Variants of a minibinder against a Bacteroidales DUF4468 protein

Target, a DUF4468 domain-containing protein from Bacteroidales (possibly one domain of it): MLLGSIYAQSSKKEDKNRDVLSEFEEMKKNFSESESEWVFSKIVTAENKSKEDIYNKALEVLADIYKDSKDVIQNKDKEAGLIVGKGFIDSDIRTINWASICRNRCWHLIKIEIKEGKYRISITVNSVWNETGADLRHPFKGTEYKLSNFYPYWKDCKPKHRITSFDNLKFVYDSSMGIIRNLEEEISKKLASNDNW

Starting binder, 90 residues: SNWEDLSDEERKEVFALFFHKELLVIIMDMVNALLDSIKKGELTPQETEDKAEELIGEFKEVIKDTKDKEFKAEAKQKYKDFLEKYKALQ

Co-folded model of the target and the binder:
């Protein structure tokens, strides 16, 4: 419960000493970047599971995750082994300073490609929202950052502002990697229980 | 404007202006919070002085660093308005 407040506080001396440039270089190992988007992917082995079984369980998991999402676009093709979804995630509220809070919001395009005995999860992101406010009782004011506009130049900020800019990019990374982990875990659970019906 | 048509230097300048505008929004949230707290008597004199000095520093940094003339003038005006309101409450 307190981890969010520790990471959300950006005015402390420890935050000034954070090596966000090194963190970013480690993050870059785990996604592909272009001018307009970031793509995260993972290939998961599901030994001795048929393409049809993997497809059906992956579809169940994705439907469960987004059952309440109003504008989620889902394309599915069992023959091609393809499922496409779109999800929206809010970050935890972060303290910027003694007077302000913020949050990030992000749409993720989710693609699951299925073959016999394996599947690939891909997450695509092209923008992130940064919303700020005085507190939870006041309206947040928000700005959408296209990754193509923001990503190449966040490093040119002064050191203290570089950390704040990096936190927006870190939300994109953490949320995307989190979706991959959650999907892999939940699909694996459903595949493991397949024989107990 | 079309991002694809901009040079690298133009893109850096567009990003810098965008970032400075966002900083000013945050600074104004801090201004409003400080002035409200002073009016409500919620701060000690030392706390008030420390927060005001922080705000003055943030304003001066954004004003100094921004190249855009219209935005610089806006930031200067908001800084003057802050100082006037602050002095009126002391």
């Amino acid at each position: 419960m307190l981890l969010g407040s520790i990471y959300a506080q950006s005015s402390k001396k420890e935050d000034k000493n954070r090596d966000v440039l090194s963190e970013f270089e480690e993050m870059k190992k785990n996604f592909s970047e272009s001018e307009s988007e970031w793509v995260f992917s993972k290939i998961v082995t599901a030994e001795n599971k048929s393409k049809e079984d993997i497809y059906n369980k992956a579809l169940e998991v994705l439907a469960d995750i987004y059952k309440d999402s109003k504008d989620v676009i889902q394309n599915k093709d069992k023959e091609a082994g393809l499922i496409v979804g779109k999800g929206f995630i809010d970050s935890d509220i972060r303290t910027i300073n003694w007077a302000s809070i913020c949050r990030n919001r992000c749409w993720h395009l989710i693609k699951i490609e299925i073959k016999e005995g394996k599947y690939r999860i891909s997450i695509t992101v092209n923008s992130v929202w940064n919303e700020t406010g005085a507190d939870l009782r006041h309206p947040f004011k928000g700005t959408e950052y296209k990754l193509s506009n923001f990503y190449p130049y966040w490093k040119d900020c002064k050191p203290k502002h570089r950390i704040t800019s990096f936190d927006n990019l870190k939300f994109v990374y953490d949320s995307s990697m989190g979706i991959i982990r959650n999907l892999e875990e939940e699909i694996s659970k459903k595949l493991a229980s397949n024989d107990n019906w | 404007s079309n991002w694809e048509d901009l040079s690298d230097e133009e893109r850096k300048e567009v990003f810098a202006l965008f970032f400075h505008k966002e900083l000013l929004v945050i600074i104004m949230d801090m201004v409003n919070a400080l002035l409200d707290s002073i009016k409500k008597g919620e701060l000690t004199p030392q706390e008030t002085e420390d927060k005001a000095e922080e705000l003055i520093g943030e304003f001066k940094e954004v004003i100094k660093d921004t190249k855009d003339k219209e935005f610089k003038a806006e930031a200067k005006q908001k800084y003057k308005d802050f100082l006037e309101k602050y002095k009126a409450l002391q």

The site includes a target loop carrying Trp98 and Ala99, strands bearing Thr132 and Tyr145, and a run of helices and loops where the aromatic Phe150, Tyr153 and Trp154 precede Lys158, Lys160 and His161. The binder meets it mainly with its first two helices. Every structure and effect described here comes from a computed prediction of the interface, not from measurement. Each mutant is built on and compared with the working design, the best one so far.

1. What does E54A do, given that Glu54 in the binder's second helix hydrogen-bonds to the target's Trp98? Result: The substitution is computed to be unfavorable and is dropped. Ala54 makes no lasting target contact, and the binder's Ile26 and Met30 lose packing on the residues around Trp98. The hydrogen bond probably helps hold this target loop against the binder.

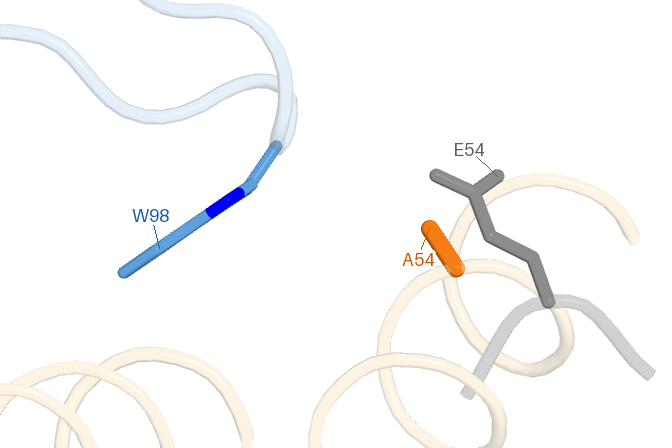
E54A beside target Trp98, with the old side chain in gray, the new one in orange and the target in blue. Throughout, dashed lines are the polar contacts of just the one model drawn; the text goes by what most predictions agree on, which may be fewer bonds.

2. How does D29Y fare in the first helix, where Asp29 only grazes the target's Ala99, Ser100 and Thr132 through Ala134? Result: It is expected to enhance affinity and joins the working design. Tyr29 lies against Ser100, Thr132, Gly133 and Ala134 and hydrogen-bonds to the Thr132 backbone. These small residues likely leave room for a ring to cover surface that aspartate could hardly reach.

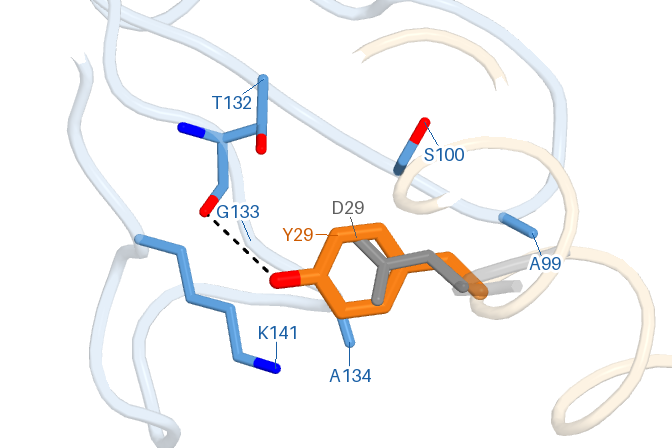
D29Y with target Ser100, Thr132, Gly133 and Ala134.

3. What comes of F15Y/Y29R, which alters both that tyrosine and Phe15, a first-helix residue resting on the target's Phe150, Tyr153 and Cys157? Result: The pair is computed to be strongly unfavorable, and neither is kept. The binder shifts, with Tyr15 trading Cys157 for Asn149 and Arg29 turning to the target's Lys141. Either a hydroxyl in a nonpolar patch or the loss of the ring at 29 could be responsible.

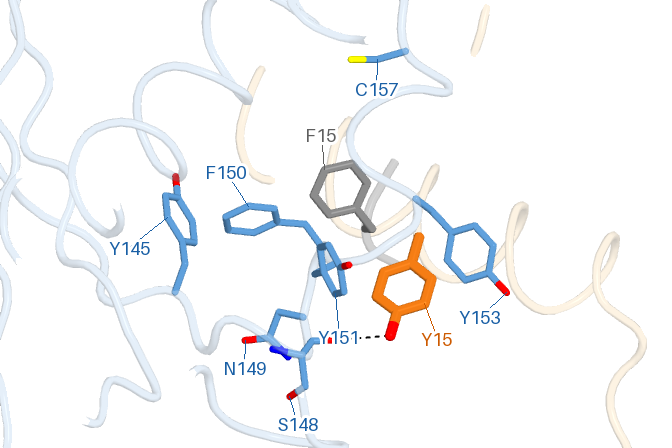
F15Y among target Asn149, Phe150, Tyr153 and Cys157.

4. What about I26L/K51E, where the binder's Ile26 touches the target's Ile96 and its Lys51 lies against Trp98? Result: A large reduction in affinity is expected, so the mutant is set aside. No reliable bound arrangement emerges, leaving no contacts to explain the loss. Altered branching at 26 or an acid beside the tryptophan ring might each contribute.

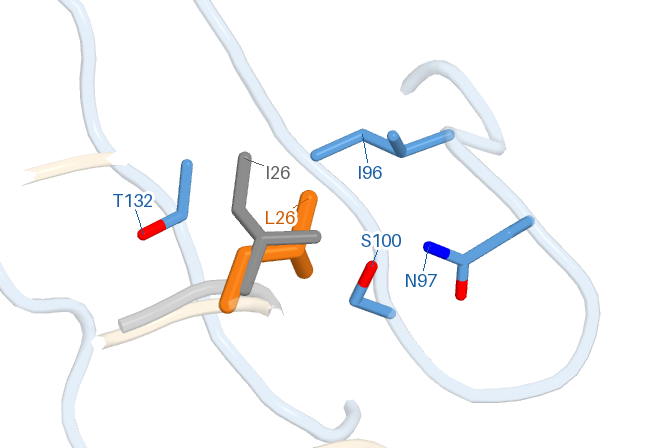
I26L laid onto the earlier design's pose, near target Ile96, Asn97, Ser100 and Thr132.

5. Does W3Y matter in the binder's opening loop, where Trp3 hydrogen-bonds to the target's Asn149 and touches Tyr153? Result: Predicted affinity is about the same, and Trp3 stays. Tyr3 retains only packing against Asn149, which suggests that the other interactions add little.

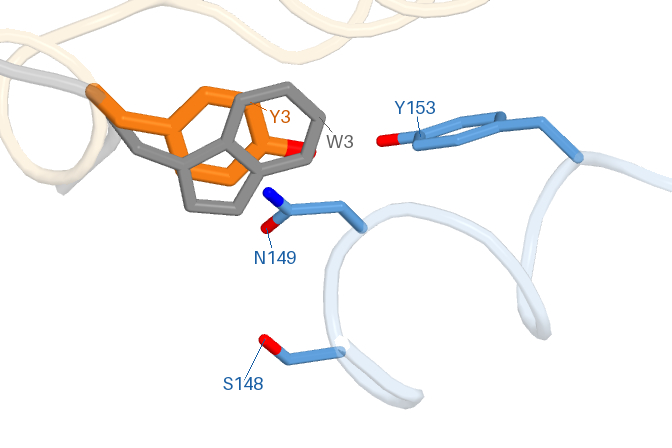
W3Y with target Ser148, Asn149 and Tyr153.

6. What happens when F19Y adds a hydroxyl to Phe19, a first-helix ring that leans on the target's His161? Result: The change is computed to be neutral and is not adopted. Tyr19 keeps the contact and adds a hydrogen bond to His161, which may merely repay the cost of taking the hydroxyl out of water.

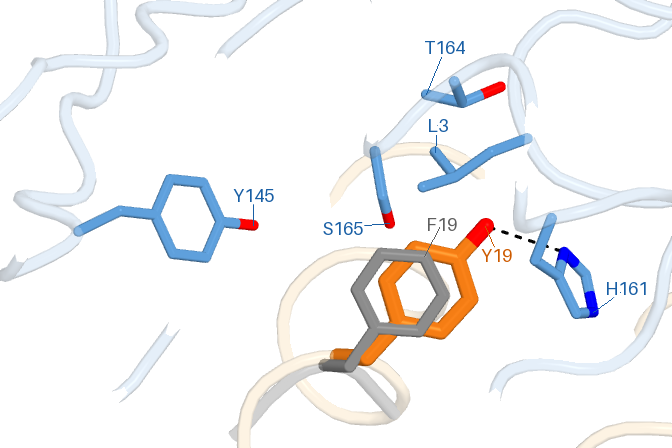
F19Y near target Tyr145, His161, Thr164 and Ser165.

7. How does M30I affect the first helix, where Met30 lies along the target's Asn97, Trp98 and Ala99? Result: Little change in affinity is expected, and Met30 remains. Ile30 has no persistent target contact, while the binder's Tyr29 loses its hydrogen bond to Thr132 and picks up the target's Phe140. The contacts do not readily explain why these losses cost so little.

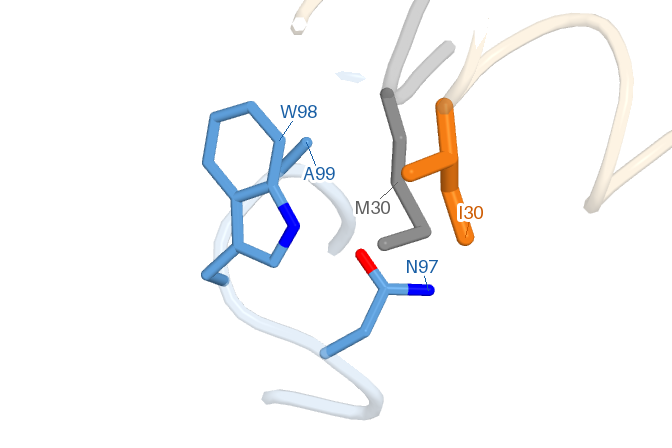
M30I beside target Asn97, Trp98 and Ala99.

8. What if E54D shortens the binder acid that hydrogen-bonds to the target's Trp98? Result: The computed effect is negligible, so Glu54 is retained. Asp54 makes the same bond. Taken with the alanine mutant, this suggests that the carboxylate matters more than the length of the chain carrying it.

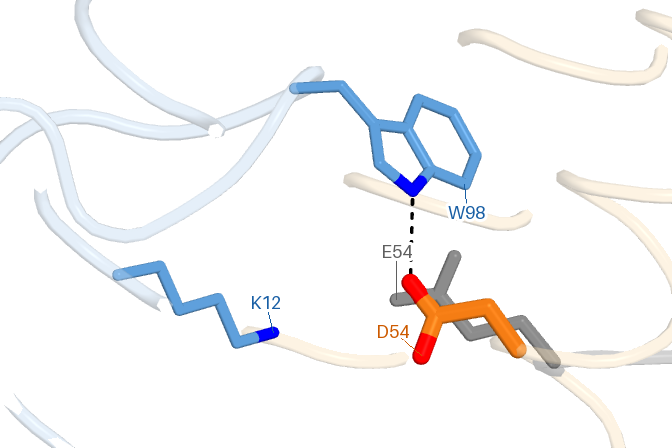
E54D with target Lys12 and Trp98.

9. What does the same shortening do in E58D, where Glu58 of the second helix forms a salt bridge with the target's Lys160? Result: Affinity is predicted to hold level, and the working design is unchanged. Asp58 scarcely reaches Lys160, so this bridge appears to be worth little.

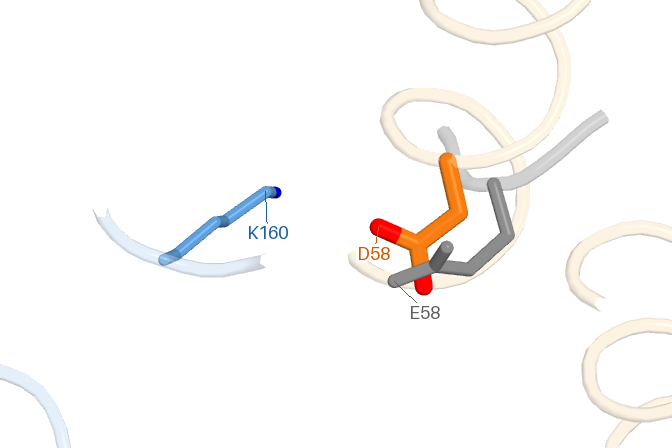
E58D beside target Lys160.

10. How does L23E play out, placing a charge where Leu23 of the first helix touches the target's His161? Result: It is computed to be favorable and is carried forward. Glu23 forms a salt bridge with Lys160 and a hydrogen bond to His161, although the binder's Trp3 and Arg11 lose touch with the target's Tyr153. An acid likely complements this basic, polar patch better than leucine does.

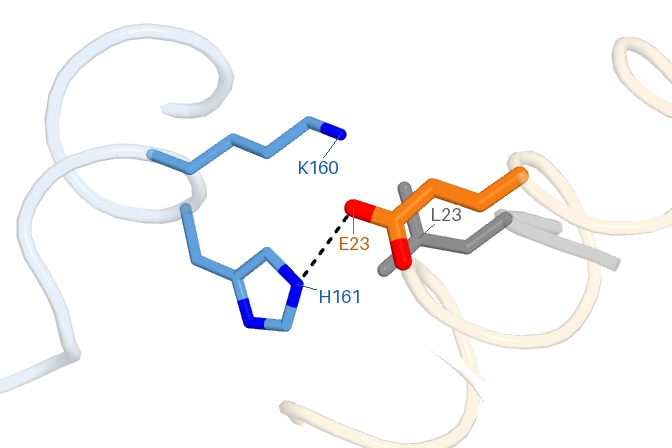
L23E with target Lys160 and His161.

11. With Glu23 in place and the binder's Trp3 touching only the target's Asn149, what does W3Y do? Result: It is again computed to be neutral and is left out. Tyr3 contacts the target's Ser148 and Asn149 and hydrogen-bonds to the backbones of Asn149 and Tyr151. Bonds at this edge of the interface may be too exposed to water to count for much.

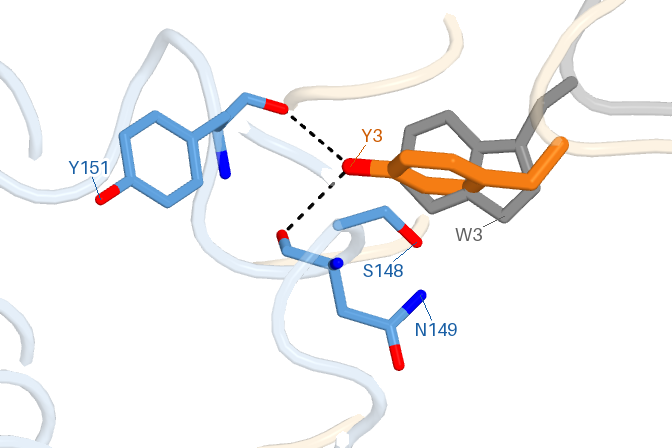
W3Y with target Ser148, Asn149 and Tyr151.

12. What follows from K51V/E61W in the second helix, where Lys51 rests on the target's Trp98 and Glu61 now only brushes Lys158 and Lys160? Result: The mutant is expected to reduce affinity sharply and is discarded. Val51 still touches Trp98, and Trp61 meets Lys160 and His161, but Trp98 loses its contact with the binder's Leu34 and its hydrogen bond to Glu54. A looser hold on Trp98 or the removal of an acid near the lysines could explain the drop.

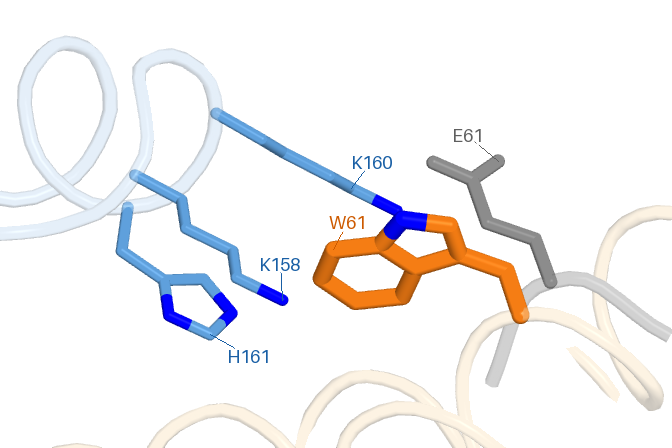
E61W near target Lys158, Lys160 and His161.

13. What is the effect of Y29V, given that the binder's Tyr29 covers the target's Ser100 and Thr132 through Ala134? Result: Valine is computed to be unfavorable, so tyrosine stays. Val29 reaches Ser100, Gly133 and Ala134 but neither touches Thr132 nor bonds to its backbone. It is probably too short to fill the patch.

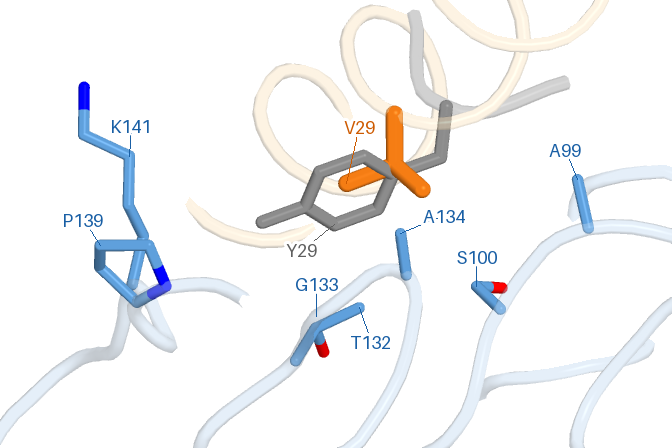
Y29V with target Ser100, Thr132, Gly133 and Ala134.

14. How does Y29T/D65E compare, changing the same tyrosine along with Asp65, the second-helix salt-bridge partner of the target's Lys158? Result: Reduced affinity is expected, and neither substitution is kept. Thr29 touches only the target's Ala134, while Glu65 preserves the bridge. The missing ring is the likelier cause, in line with the valine mutant, though D65E is not tested alone.

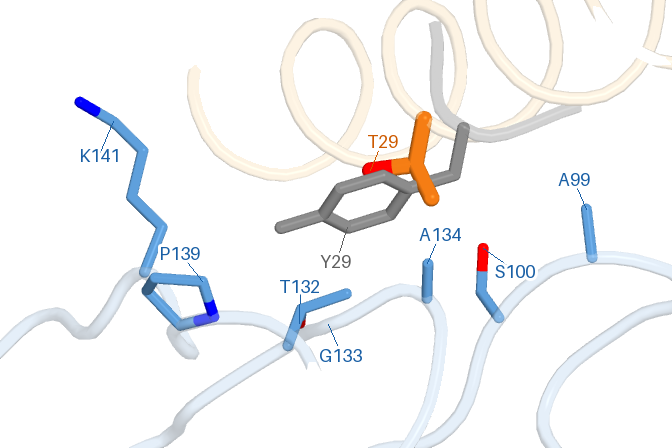
Y29T with target Ser100, Thr132, Gly133 and Ala134.

15. What happens when M30Y puts a ring where the binder's Met30 meets the target's Asn97, Trp98 and Ala99? Result: It is computed to be highly unfavorable, and Met30 stays. The binder can no longer be placed on the target with confidence. Since isoleucine is tolerated, the bulk or polarity of tyrosine is a more plausible cause than the loss of methionine itself.

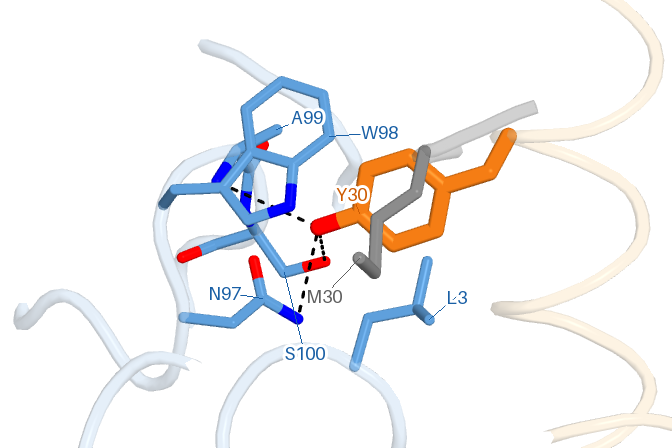
M30Y with target Asn97, Trp98, Ala99 and Ser100.

16. What does F19L/E49K do, when the binder's Phe19 now touches the target's Tyr145, His161, Thr164 and Ser165, and Glu49 in the second helix has no regular target partner? Result: Predicted affinity hardly moves, and the pair is not adopted. Leu19 keeps Tyr145 and His161, and Lys49 stays out of contact. Position 19 seems not to need a ring.

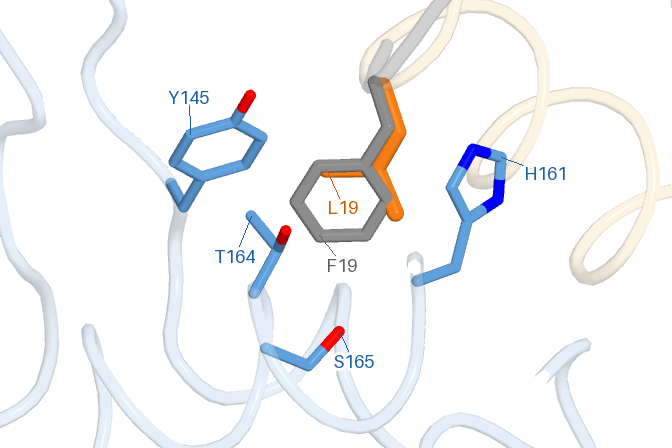
F19L near target Tyr145, His161, Thr164 and Ser165.

17. And F18M/F19L, which combines that leucine with a change at Phe18, its neighbor lying on the target's Tyr145 and Asn149? Result: The pair is expected to enhance affinity, and both enter the working design. Met18 keeps the same partners, Leu19 touches Tyr145 and His161, and the binder's Glu22 gains contact with the target's Asn130. Slimmer side chains may settle more closely around Tyr145. The previous mutant hints that Met18 matters, but it may depend on Leu19.

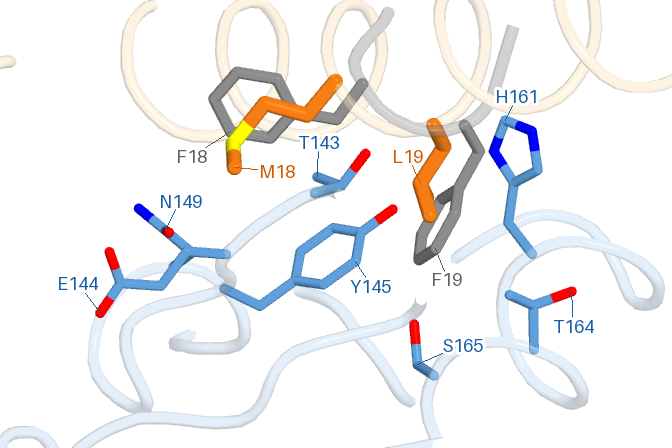
F18M/F19L around target Tyr145, Asn149 and His161.

18. What does E58A do to the working design, in which Glu58 pairs with the target's Lys160? Result: The substitution is computed to be favorable and is kept. Ala58 only skims the target's Ile6, but the binder's Glu23, Ile26 and Ile27 all gain packing against that residue. With Glu23 already serving Lys160, a small nonpolar side chain may make room for Ile6 in a way that the still-charged aspartate tried earlier does not.

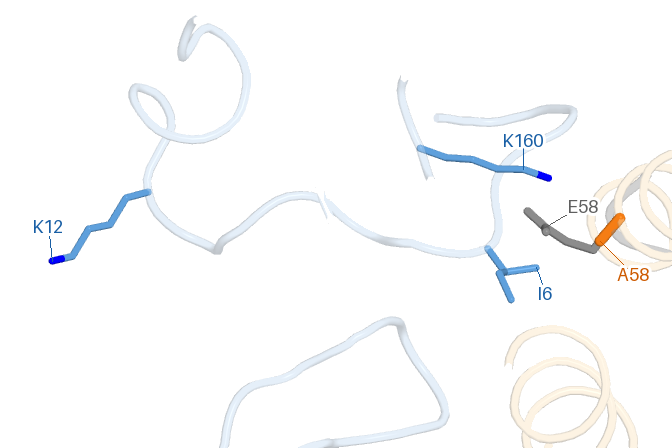
E58A with target Ile6, Lys12 and Lys160.

The best design overall carries F18M/F19L/L23E/D29Y/E58A. It is computed to be far more favorable than the start, and its interface is predicted with confidence.

Final binder: SNWEDLSDEERKEVFALMLHKEELVIIMYMVNALLDSIKKGELTPQETEDKAEELIGAFKEVIKDTKDKEFKAEAKQKYKDFLEKYKALQ

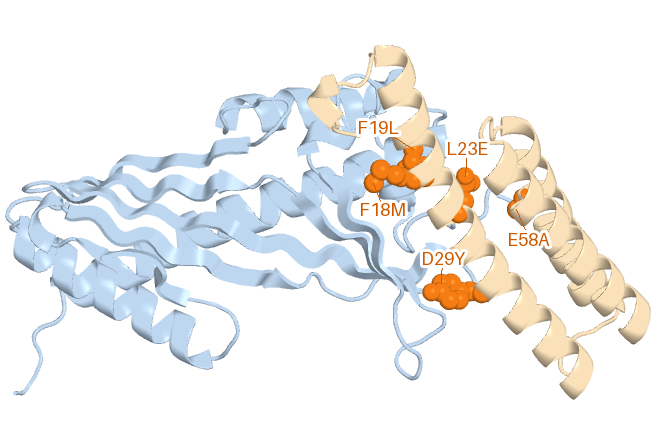
The whole final complex, with the target in pale blue, the binder in pale orange and the side chains that differ from the start as orange spheres.

What does this target want from a binder? Along the first helix, the predictions favor tyrosine at 29 to cover the target's Ser100 and Thr132 through Ala134, and glutamate at 23 to engage Lys160 and His161. They prefer methionine and leucine together at 18 and 19 over two phenylalanines against the target's Tyr145. The binder's Phe15 remains in the patch around Phe150, while its Ile26 and Met30 line the target's Ile96 through Ala99.

On the second helix, the predictions favor an acid of either length at 54 to hydrogen-bond with the target's Trp98, and alanine at 58 once Glu23 is present. The binder's Lys51 stays against Trp98, and its Glu61 and Asp65 pair with target lysines, though their separate contributions are untested.

The predictions argue against short side chains at 29, tyrosine at 30 and alanine at 54. They also strongly disfavor F15Y/Y29R, I26L/K51E and K51V/E61W, without showing which member of each pair is responsible. Extra hydrogen bonds from positions 3 and 19 bring no computed gain.